# Shaping a nanobody against a putative zinc ribbon protein

The target is a putative zinc ribbon domain-containing protein from Eubacteriales.

Target sequence: MNESNLIGHCTDLNSPYKFVQNYWVEDLLTEYERVKKLNIGEVTEIREAYPTYNYFHLTDPDNNVIEITGGYHICQSCGMAMHESDYGKNADESINTDYCKYCYPNGSFGKNETMEEMIESCVPFYVNEEFETAEEAREYLRRLYPTLKRWKK

Starting nanobody, numbered sequentially along its chain: QVQLQESGGGLEQPGGSLRLSCATSGVTNSVAVYGWYRQAPGKQRELVATFAMFSSEKYADFVEGRFTISRDNAKNTVYLQMNGLRPEDTAVYYCHAESTDFRTGKSEDYWGQGTQVTVSS

The predicted pose of the binder on its target:
């Protein structure tokens, strides 16, 4: 295990967070998908080490570990993990990194719904490999949505 | 998986109307965007109209208010009402759906086989 080259956040000598090098990318989610497709080693899930620092790790066949970090945004209305192409737009057509293109297409929310209405609309988009039932997804959204900027009090 | 099947194309006179239908089936409750695209011979496929969840419809500039996209959830069908048809609207029209997993941000695009619209000159 090459523990001495970790940059940024890891103090556990036996942790998978101990790495040879790291680098930063503008769109972490897109890089994550690209790296997984390369099939060049073991790739962890995207994790948050602390607010504003998101990353994943790649362990290559020679046991070198790379930490990839970068811009990572979830929509502050519906919770969707966003690539750069998913960002919403302000009224002046500038990019809004807080909200997705579905929720905030041109400087305002497309519909005036309550948080509970949004949860129900979004449940189907969360029933997938990770959440097997609508109720599991709904329970997740009931915990997530109150923390989002649109719904936070 | 989402399956899309277009119908309603045909031959029409300038100024006439057609209503295109796109029957949708499969896992459609995770589709974030429906759209209509068109492709004339020798040209690139181009956007005509989209209908996204949580927002209003969007149209390409060339539509000039003549076309309307809509969805009937009970019938699982997406429509394109085409009025004021012009010869330059002649193309194969494709239904499009974008399915999205909100947890991972992963998206998939689905296309129908297309329906021919021909407007006589």
């Amino acid at each position: 295990m090459n523990e001495s080259n970790l940059i940024g956040h890891c103090t556990d000598l036996n942790s998978p967070y101990k790495f040879v090098q790291n680098y930063w990318v503008e769109d972490l989610l897109t890089e994550y998908e690209r790296v997984k497709k390369l099939n060049i080693g073991e790739v962890t899930e995207i994790r948050e080490a602390y607010p504003t620092y998101n990353y994943f790790h790649l362990t290559d066949p020679d046991n070198n570990v790379i930490e990839i970090t970068g811009g990572y945004h979830i929509c502050q209305s519906c919770g969707m993990a966003m690539h750069e192409s998913d960002y919403g737009k302000n009224a002046d057509e500038s990019i809004n990194t807080d909200y997705c293109k579905y929720c905030y297409p041109n400087g305002s929310f497309g519909k005036n719904e309550t948080m509970e209405e949004m949860i129900e609309s979004c449940v189907p988009f969360y029933v997938n490999e990770e959440f097997e039932t609508a109720e599991e997804a709904r329970e997740y959204l009931r915990r997530l949505y109150p923390t989002l900027k649109r719904w936070k009090k | 998986q989402v399956q899309l099947q277009e119908s309603g194309g045909g031959l029409e006179q300038p100024g006439g109307s057609l209503r295109l239908s796109c029957a949708t089936s499969g896992v459609t409750n995770s589709v974030a965007v429906y759209g209509w695209y068109r492709q004339a011979p020798g040209k690139q496929r181009e956007l005509v109209a989209t209908f996204a969840m949580f927002s209003s419809e969007k149209y390409a500039d060339f539509v000039e208010g003549r076309f309307t996209i809509s969805r009937d959830n009970a019938k699982n069908t997406v429509y394109l009402q085409m009025n004021g048809l012009r010869p330059e609207d002649t193309a194969v029209y494709y239904c499009h759906a974008e399915s999205t997993d909100f947890r991972t941000g992963k998206s998939e695009d689905y296309w129908g086989q297309g329906t021919q619209v021909t407007v006589s000159s």

Every structure and binding effect described here is a computed prediction, not a measurement.

## Contacts across the three binding loops

The first trial makes the swap R103->P in the binder's CDR3, where the arginine lies against target Y126 and forms a salt bridge with target E130. The swap is worth a look, because it improves predicted binding. Proline keeps only the Y126 contact, so the salt bridge appears dispensable, and the ring may help by stiffening the loop. This variant becomes the reference, the best design so far, on which further swaps are made.

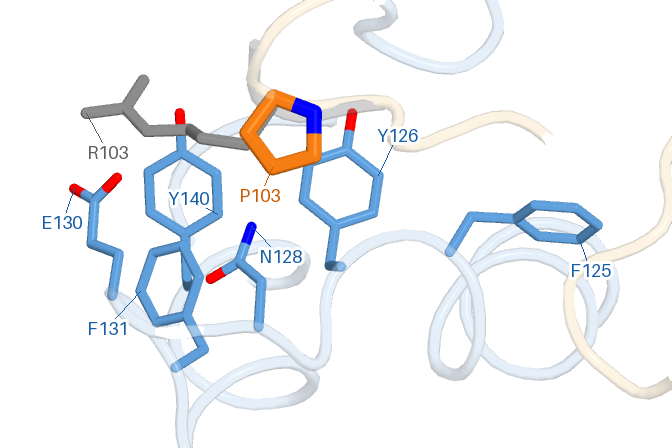
R103->P is shown near target Y126, E130 and F131, with the old side chain gray, the new one orange and target residues blue. In every panel, a dashed line is a polar contact in that particular model; the discussion ignores those that don't recur across predictions.

A32->P replaces a CDR1 alanine that rests on target Y102. The variant is predicted to perform far worse than the reference and is dropped. Proline touches target Y102 and F125, while binder F102 loses target C122. Its ring may impose a backbone shape that suits CDR1 poorly.

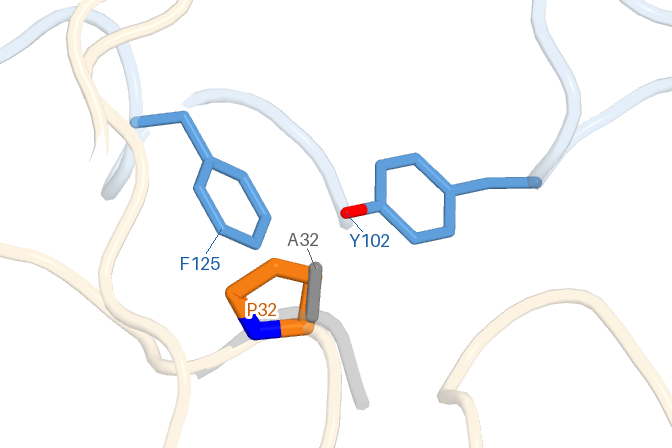
A32->P is shown beside target Y102 and F125.

In CDR2, M53->L changes a residue that touches target S121 and F125 and makes a backbone hydrogen bond to target K111. In terms of predicted binding, this is an improvement, and it is carried forward. Leucine sits against target Y102 and F125, although several polar links disappear, including those to K111. The less flexible side chain may be cheaper to hold in place, but the contacts alone do not explain the gain.

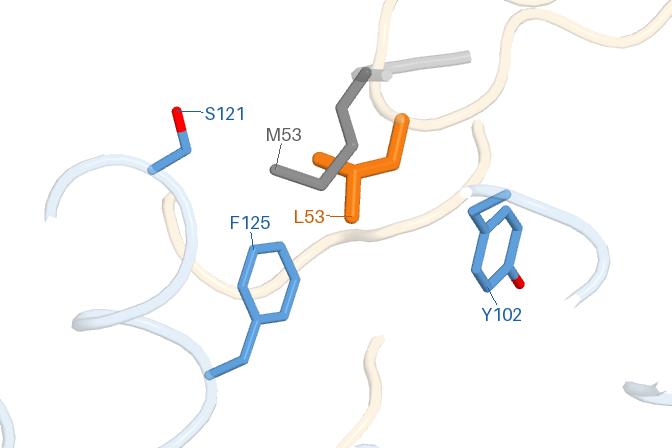
M53->L is shown with target Y102, S121 and F125.

The next trial pairs L53->Y with F102->K. The leucine touches target Y102 and F125, while binder F102 nestles among target C78, M80, F125 and Y126, with backbone hydrogen bonds to A81 and F125. With these swaps, the binder is expected to grip far worse, and neither is kept. No reliable placement emerges. Burying a charge among sulfur-containing and aromatic side chains is probably costly, though the tyrosine may also contribute.

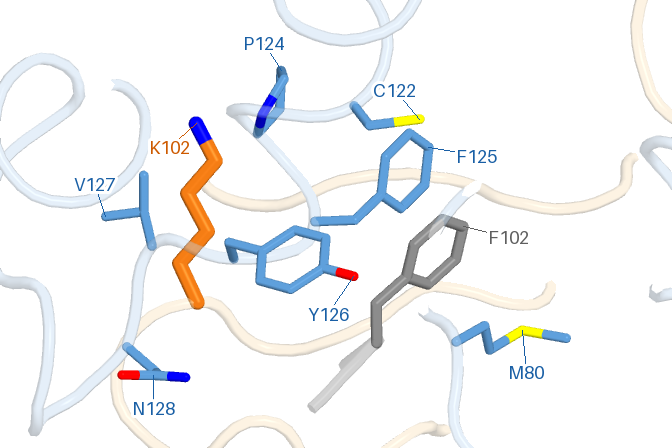
F102->K is laid onto the reference pose near target M80, F125 and Y126.

A52->Y and S56->N come together in CDR2, where the alanine contacts target Y102 and the serine only grazes target P105. Relative to the reference, the pair is predicted to favor complex formation, and both join the reference. Binder Y52 spans target Y102 and P105, N56 meets target G110, and binder A32 and F54 gain contact with target F125. Fuller packing is a plausible reason, but neither swap can be credited alone.

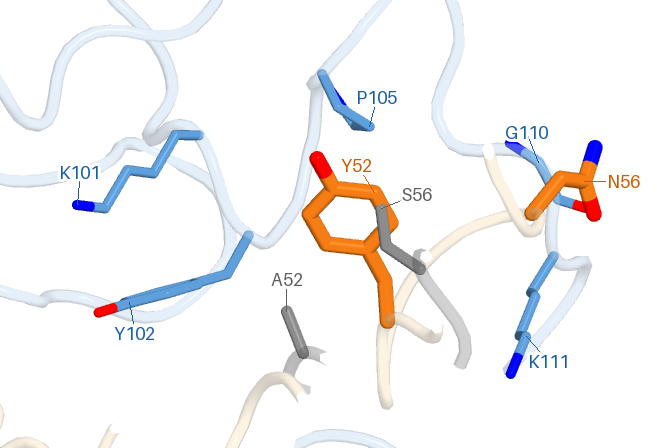
A52->Y and S56->N are shown with target Y102, P105 and G110.

## Around target P124, F125 and Y126

F102->I alters the binder ring that lies among target C78, M80, Y102, F125 and Y126. The swap deserves attention because it severely impairs predicted binding, and it is discarded. Isoleucine retains most neighbors but loses target Y102 and the backbone hydrogen bond to target A81. Hydrophobicity alone seems insufficient: the site probably needs the reach and flat face of a ring.

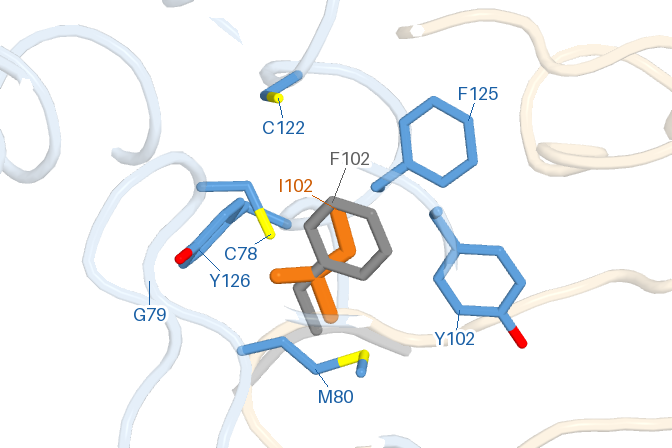
F102->I is shown among target C78, M80, Y102, F125 and Y126.

S30->T adds a methyl group to a CDR1 serine that leans on target F125. In the model, the variant performs on par with the reference, so serine stays. Threonine makes the same contact, suggesting that the methyl finds little to do.

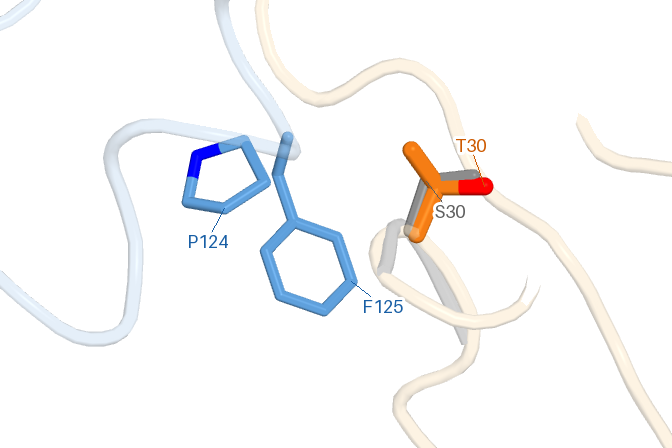
S30->T is shown beside target P124 and F125.

Next door, N29->D puts a charge on a binder residue touching target P124. For predicted binding, this is neither a gain nor a loss, and the reference stands. Aspartate still meets P124, so this contact apparently does not depend on the amide.

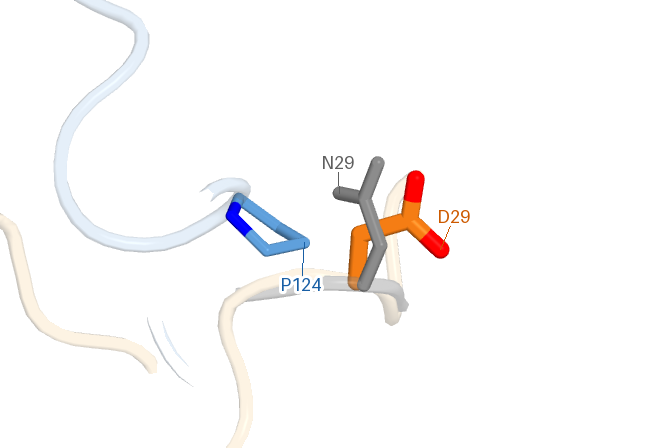
N29->D is shown against target P124.

S55->L is then combined with F102->V. Binder S55 touches target P105 and hydrogen-bonds to the backbone of target F109, while F102 fills the site around target M80 and F125. With both swaps, the modelled grip is far weaker, and they are set aside. The complex has no dependable geometry. Valine may underfill the site, and leucine lacks the serine hydroxyl, but their effects cannot be separated.

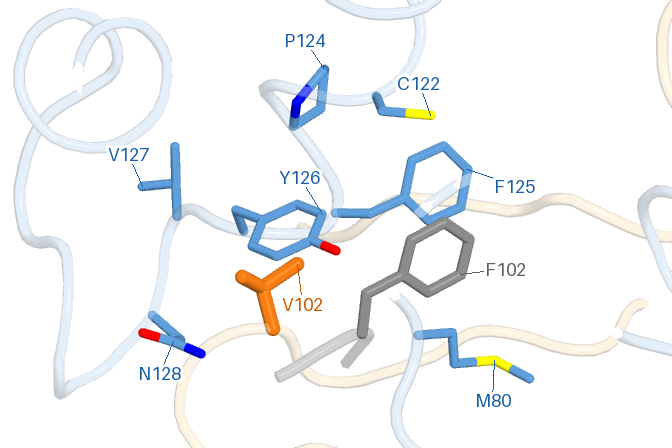
F102->V is laid onto the reference pose near target M80, C122 and F125.

## The surface around target Y102 and P105

F54->Y adds a hydroxyl to the CDR2 ring surrounded by target Y102, C103, M118, C122 and F125. Relative to the reference, the swap is predicted to strongly disfavor complex formation, so phenylalanine remains. Tyrosine keeps those neighbors and adds a hydrogen bond to the backbone of target S121, while binder K58 loses its bond to target P105. The new bond probably fails to repay the cost of stripping water from a hydroxyl in a largely nonpolar site.

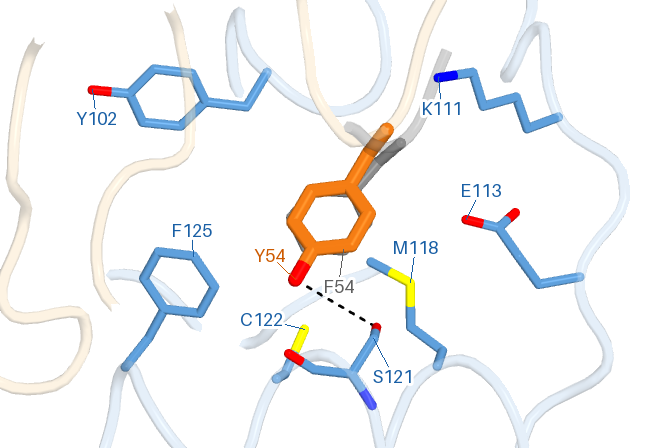
F54->Y is shown among target Y102, M118, S121, C122 and F125.

A32->D arrives with K58->R. The alanine touches target Y102 and F125, and the lysine hydrogen-bonds to the backbone of target P105. The pair is instructive because it greatly impairs predicted binding, and it is not retained. The model cannot place this binder with confidence. A carboxylate pressed against aromatic rings is a likely liability, although arginine may share the blame.

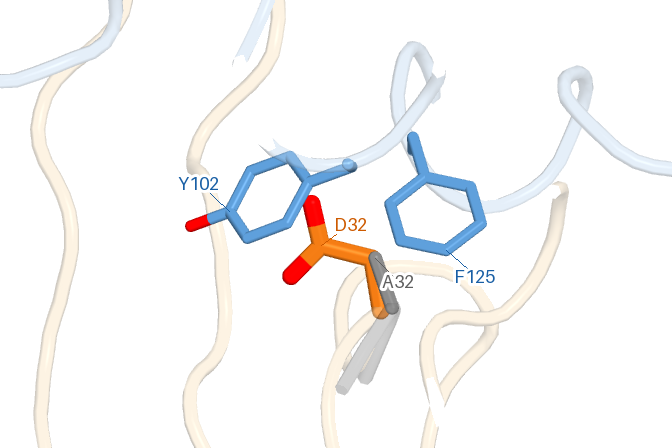
A32->D is laid onto the reference pose beside target Y102 and F125.

N29->M and F54->W change the binder's contact with target P124 and its ring beside target C103 and M118, respectively. The variant is computed to perform worse than the reference, which stays. Methionine still touches P124. Tryptophan hydrogen-bonds to target S121 but loses C103, and binder S55 loses its bond to target F109. The indole may fit less neatly, though this trial does not isolate it.

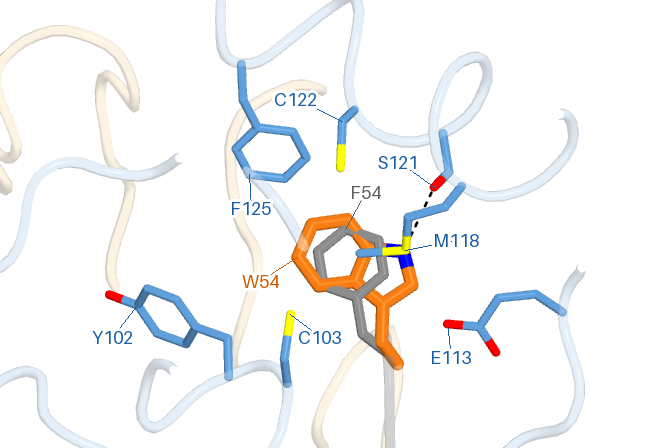
F54->W is shown with target C103, M118, S121 and F125.

S30->W and S55->T enlarge two binder serines, the first against target F125, the second touching target P105 and bonded to the F109 backbone. In predicted binding, this is a large step backward, and both serines stay. Tryptophan adds packing and a hydrogen bond at target P124. Threonine reaches target G110 but loses the F109 bond, while binder Y52, F54 and N56 all give up contacts. Either larger side chain could be nudging CDR2 out of position.

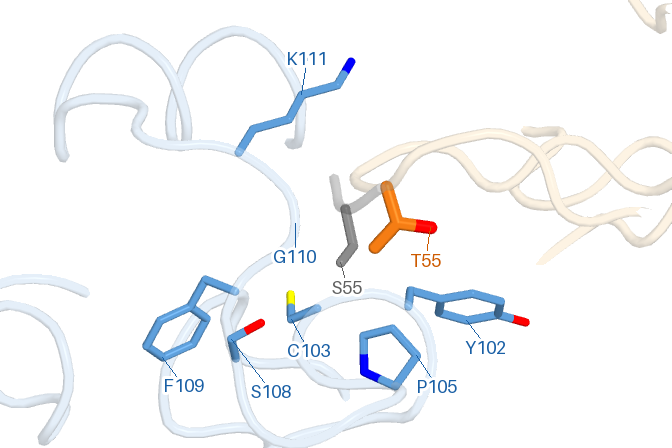
S55->T is shown near target P105, F109 and G110.

## The CDR3 flank and the aromatic center

G105->Y gives a side chain to a CDR3 glycine whose backbone hydrogen-bonds to target H83. With this swap, the binder is predicted to grip far worse, so glycine is retained. Tyrosine lies against target L29 and H83, but the backbone bond disappears, as do Y52's packing and T100's hydrogen bond from the binder to target Y102. Glycine may permit a loop shape that tyrosine cannot easily adopt.

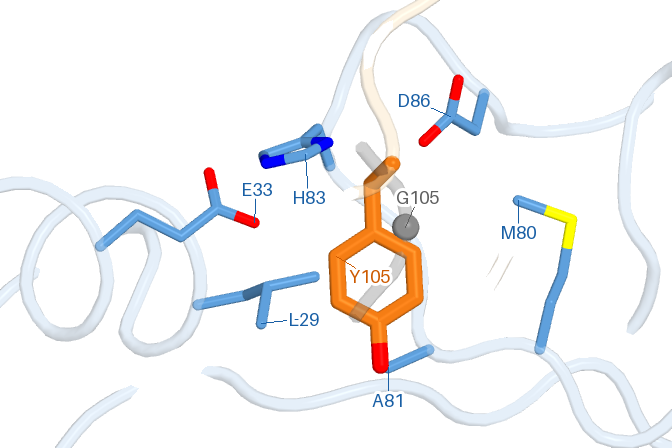
G105->Y is shown near target L29, E33 and H83.

A32->S adds a hydroxyl to the binder alanine beside target Y102 and F125. Compared with the reference, it seems in the model to disfavor complex formation, and it is dropped. Serine keeps both contacts, but binder F102 loses target Y102 and binder K58 loses its bond to target P105. Together with the proline and aspartate trials, this suggests a preference for a small, nonpolar residue with an ordinary backbone.

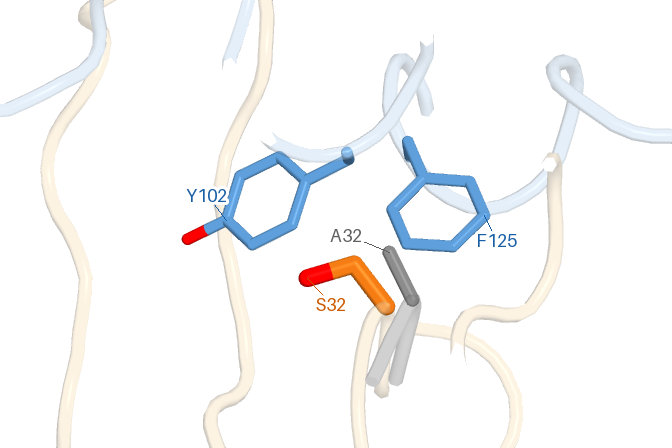
A32->S is shown beside target Y102 and F125.

F54->N puts a small amide in place of the binder ring that contacts target Y102, C103, M118, C122 and F125. The swap merits a look because it sharply weakens predicted binding, and it is rejected. Asparagine only brushes target S121, the binder shifts, and its N29, S30 and A32 lose contacts. The ring therefore appears to help seat CDR1 as well as its own loop.

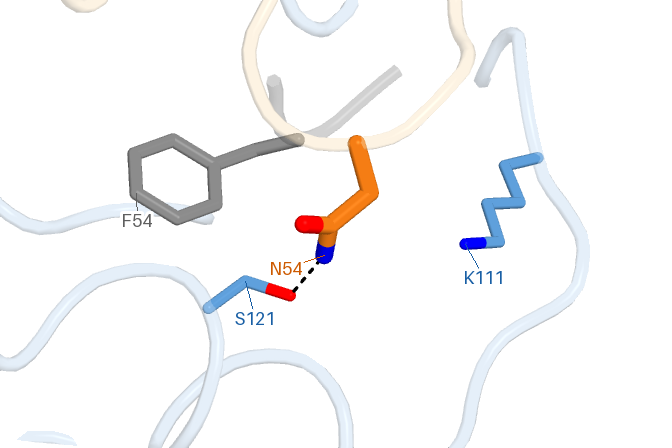
F54->N is shown near target K111 and S121, with the reference laid onto the new pose.

S55->R and F102->E introduce charges where the binder meets target P105 and F109 and the site around target M80 and F125, respectively. The variant's predicted performance falls far below that of the reference, which is unchanged. No trustworthy arrangement is found. Glutamate plausibly suits the nonpolar site poorly, although the bulky arginine could also interfere.

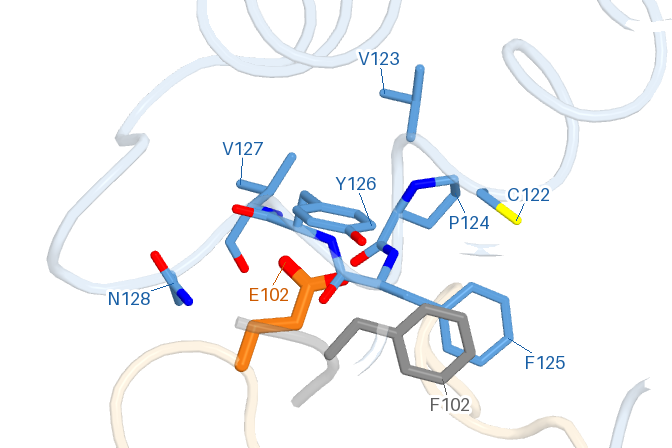
F102->E is laid onto the reference pose near target C122, F125 and Y126.

S107->M lengthens a CDR3 residue that only skims target Y102. In terms of predicted binding, it is a step backward and is not adopted. Methionine makes just glancing contact with target K101 and Y102. Meanwhile, binder D101 loses its hydrogen bond to target N128 and approaches the like-charged target E129, so the cost may come from a rearrangement elsewhere in the loop.

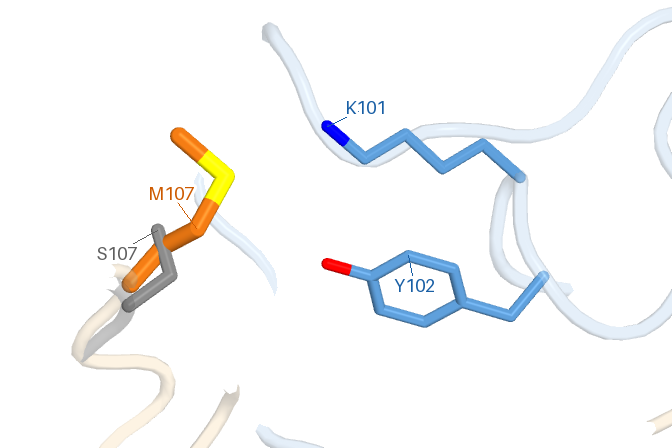
S107->M is shown beside target K101 and Y102.

## The interface as a whole

The best design carries R103->P, M53->L, A52->Y and S56->N. It is predicted to bind far better than the starting nanobody, with a confidently modelled interface.

Final sequence: QVQLQESGGGLEQPGGSLRLSCATSGVTNSVAVYGWYRQAPGKQRELVATFYLFSNEKYADFVEGRFTISRDNAKNTVYLQMNGLRPEDTAVYYCHAESTDFPTGKSEDYWGQGTQVTVSS

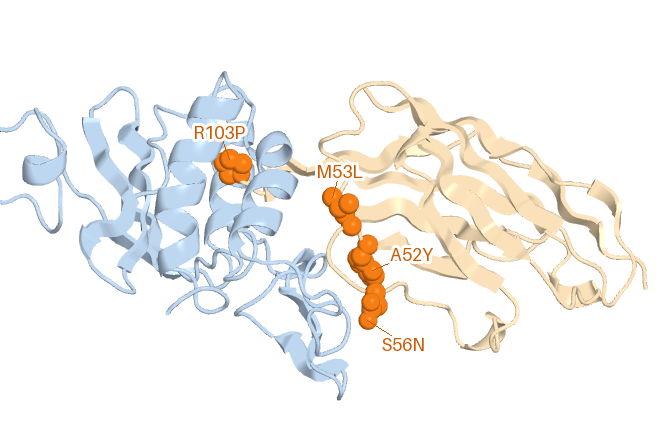
The final complex is shown with the target pale blue, the binder pale orange and the side chains changed from the start as orange spheres.

The predictions favor a binder anchored by two phenylalanines: F54 against target C103, M118 and C122, and F102 against target C78, M80 and Y126. Both also touch target Y102 and F125. Every variant replacing either anchor fares worse, even when it adds a hydrogen bond.

Around these anchors, the predictions favor proline at binder position 103, leucine at 53, and tyrosine at 52 together with asparagine at 56. They also favor keeping alanine at 32 and glycine at 105. Binder S55 and K58 bond to the target backbone and seem sensible to retain, though neither is tested alone. Binder positions 29 and 30 accept conservative swaps without benefit.

The changes to avoid, on these predictions, are polar, charged or smaller side chains at the anchors, proline or polarity at 32, and added bulk at 105 or 107.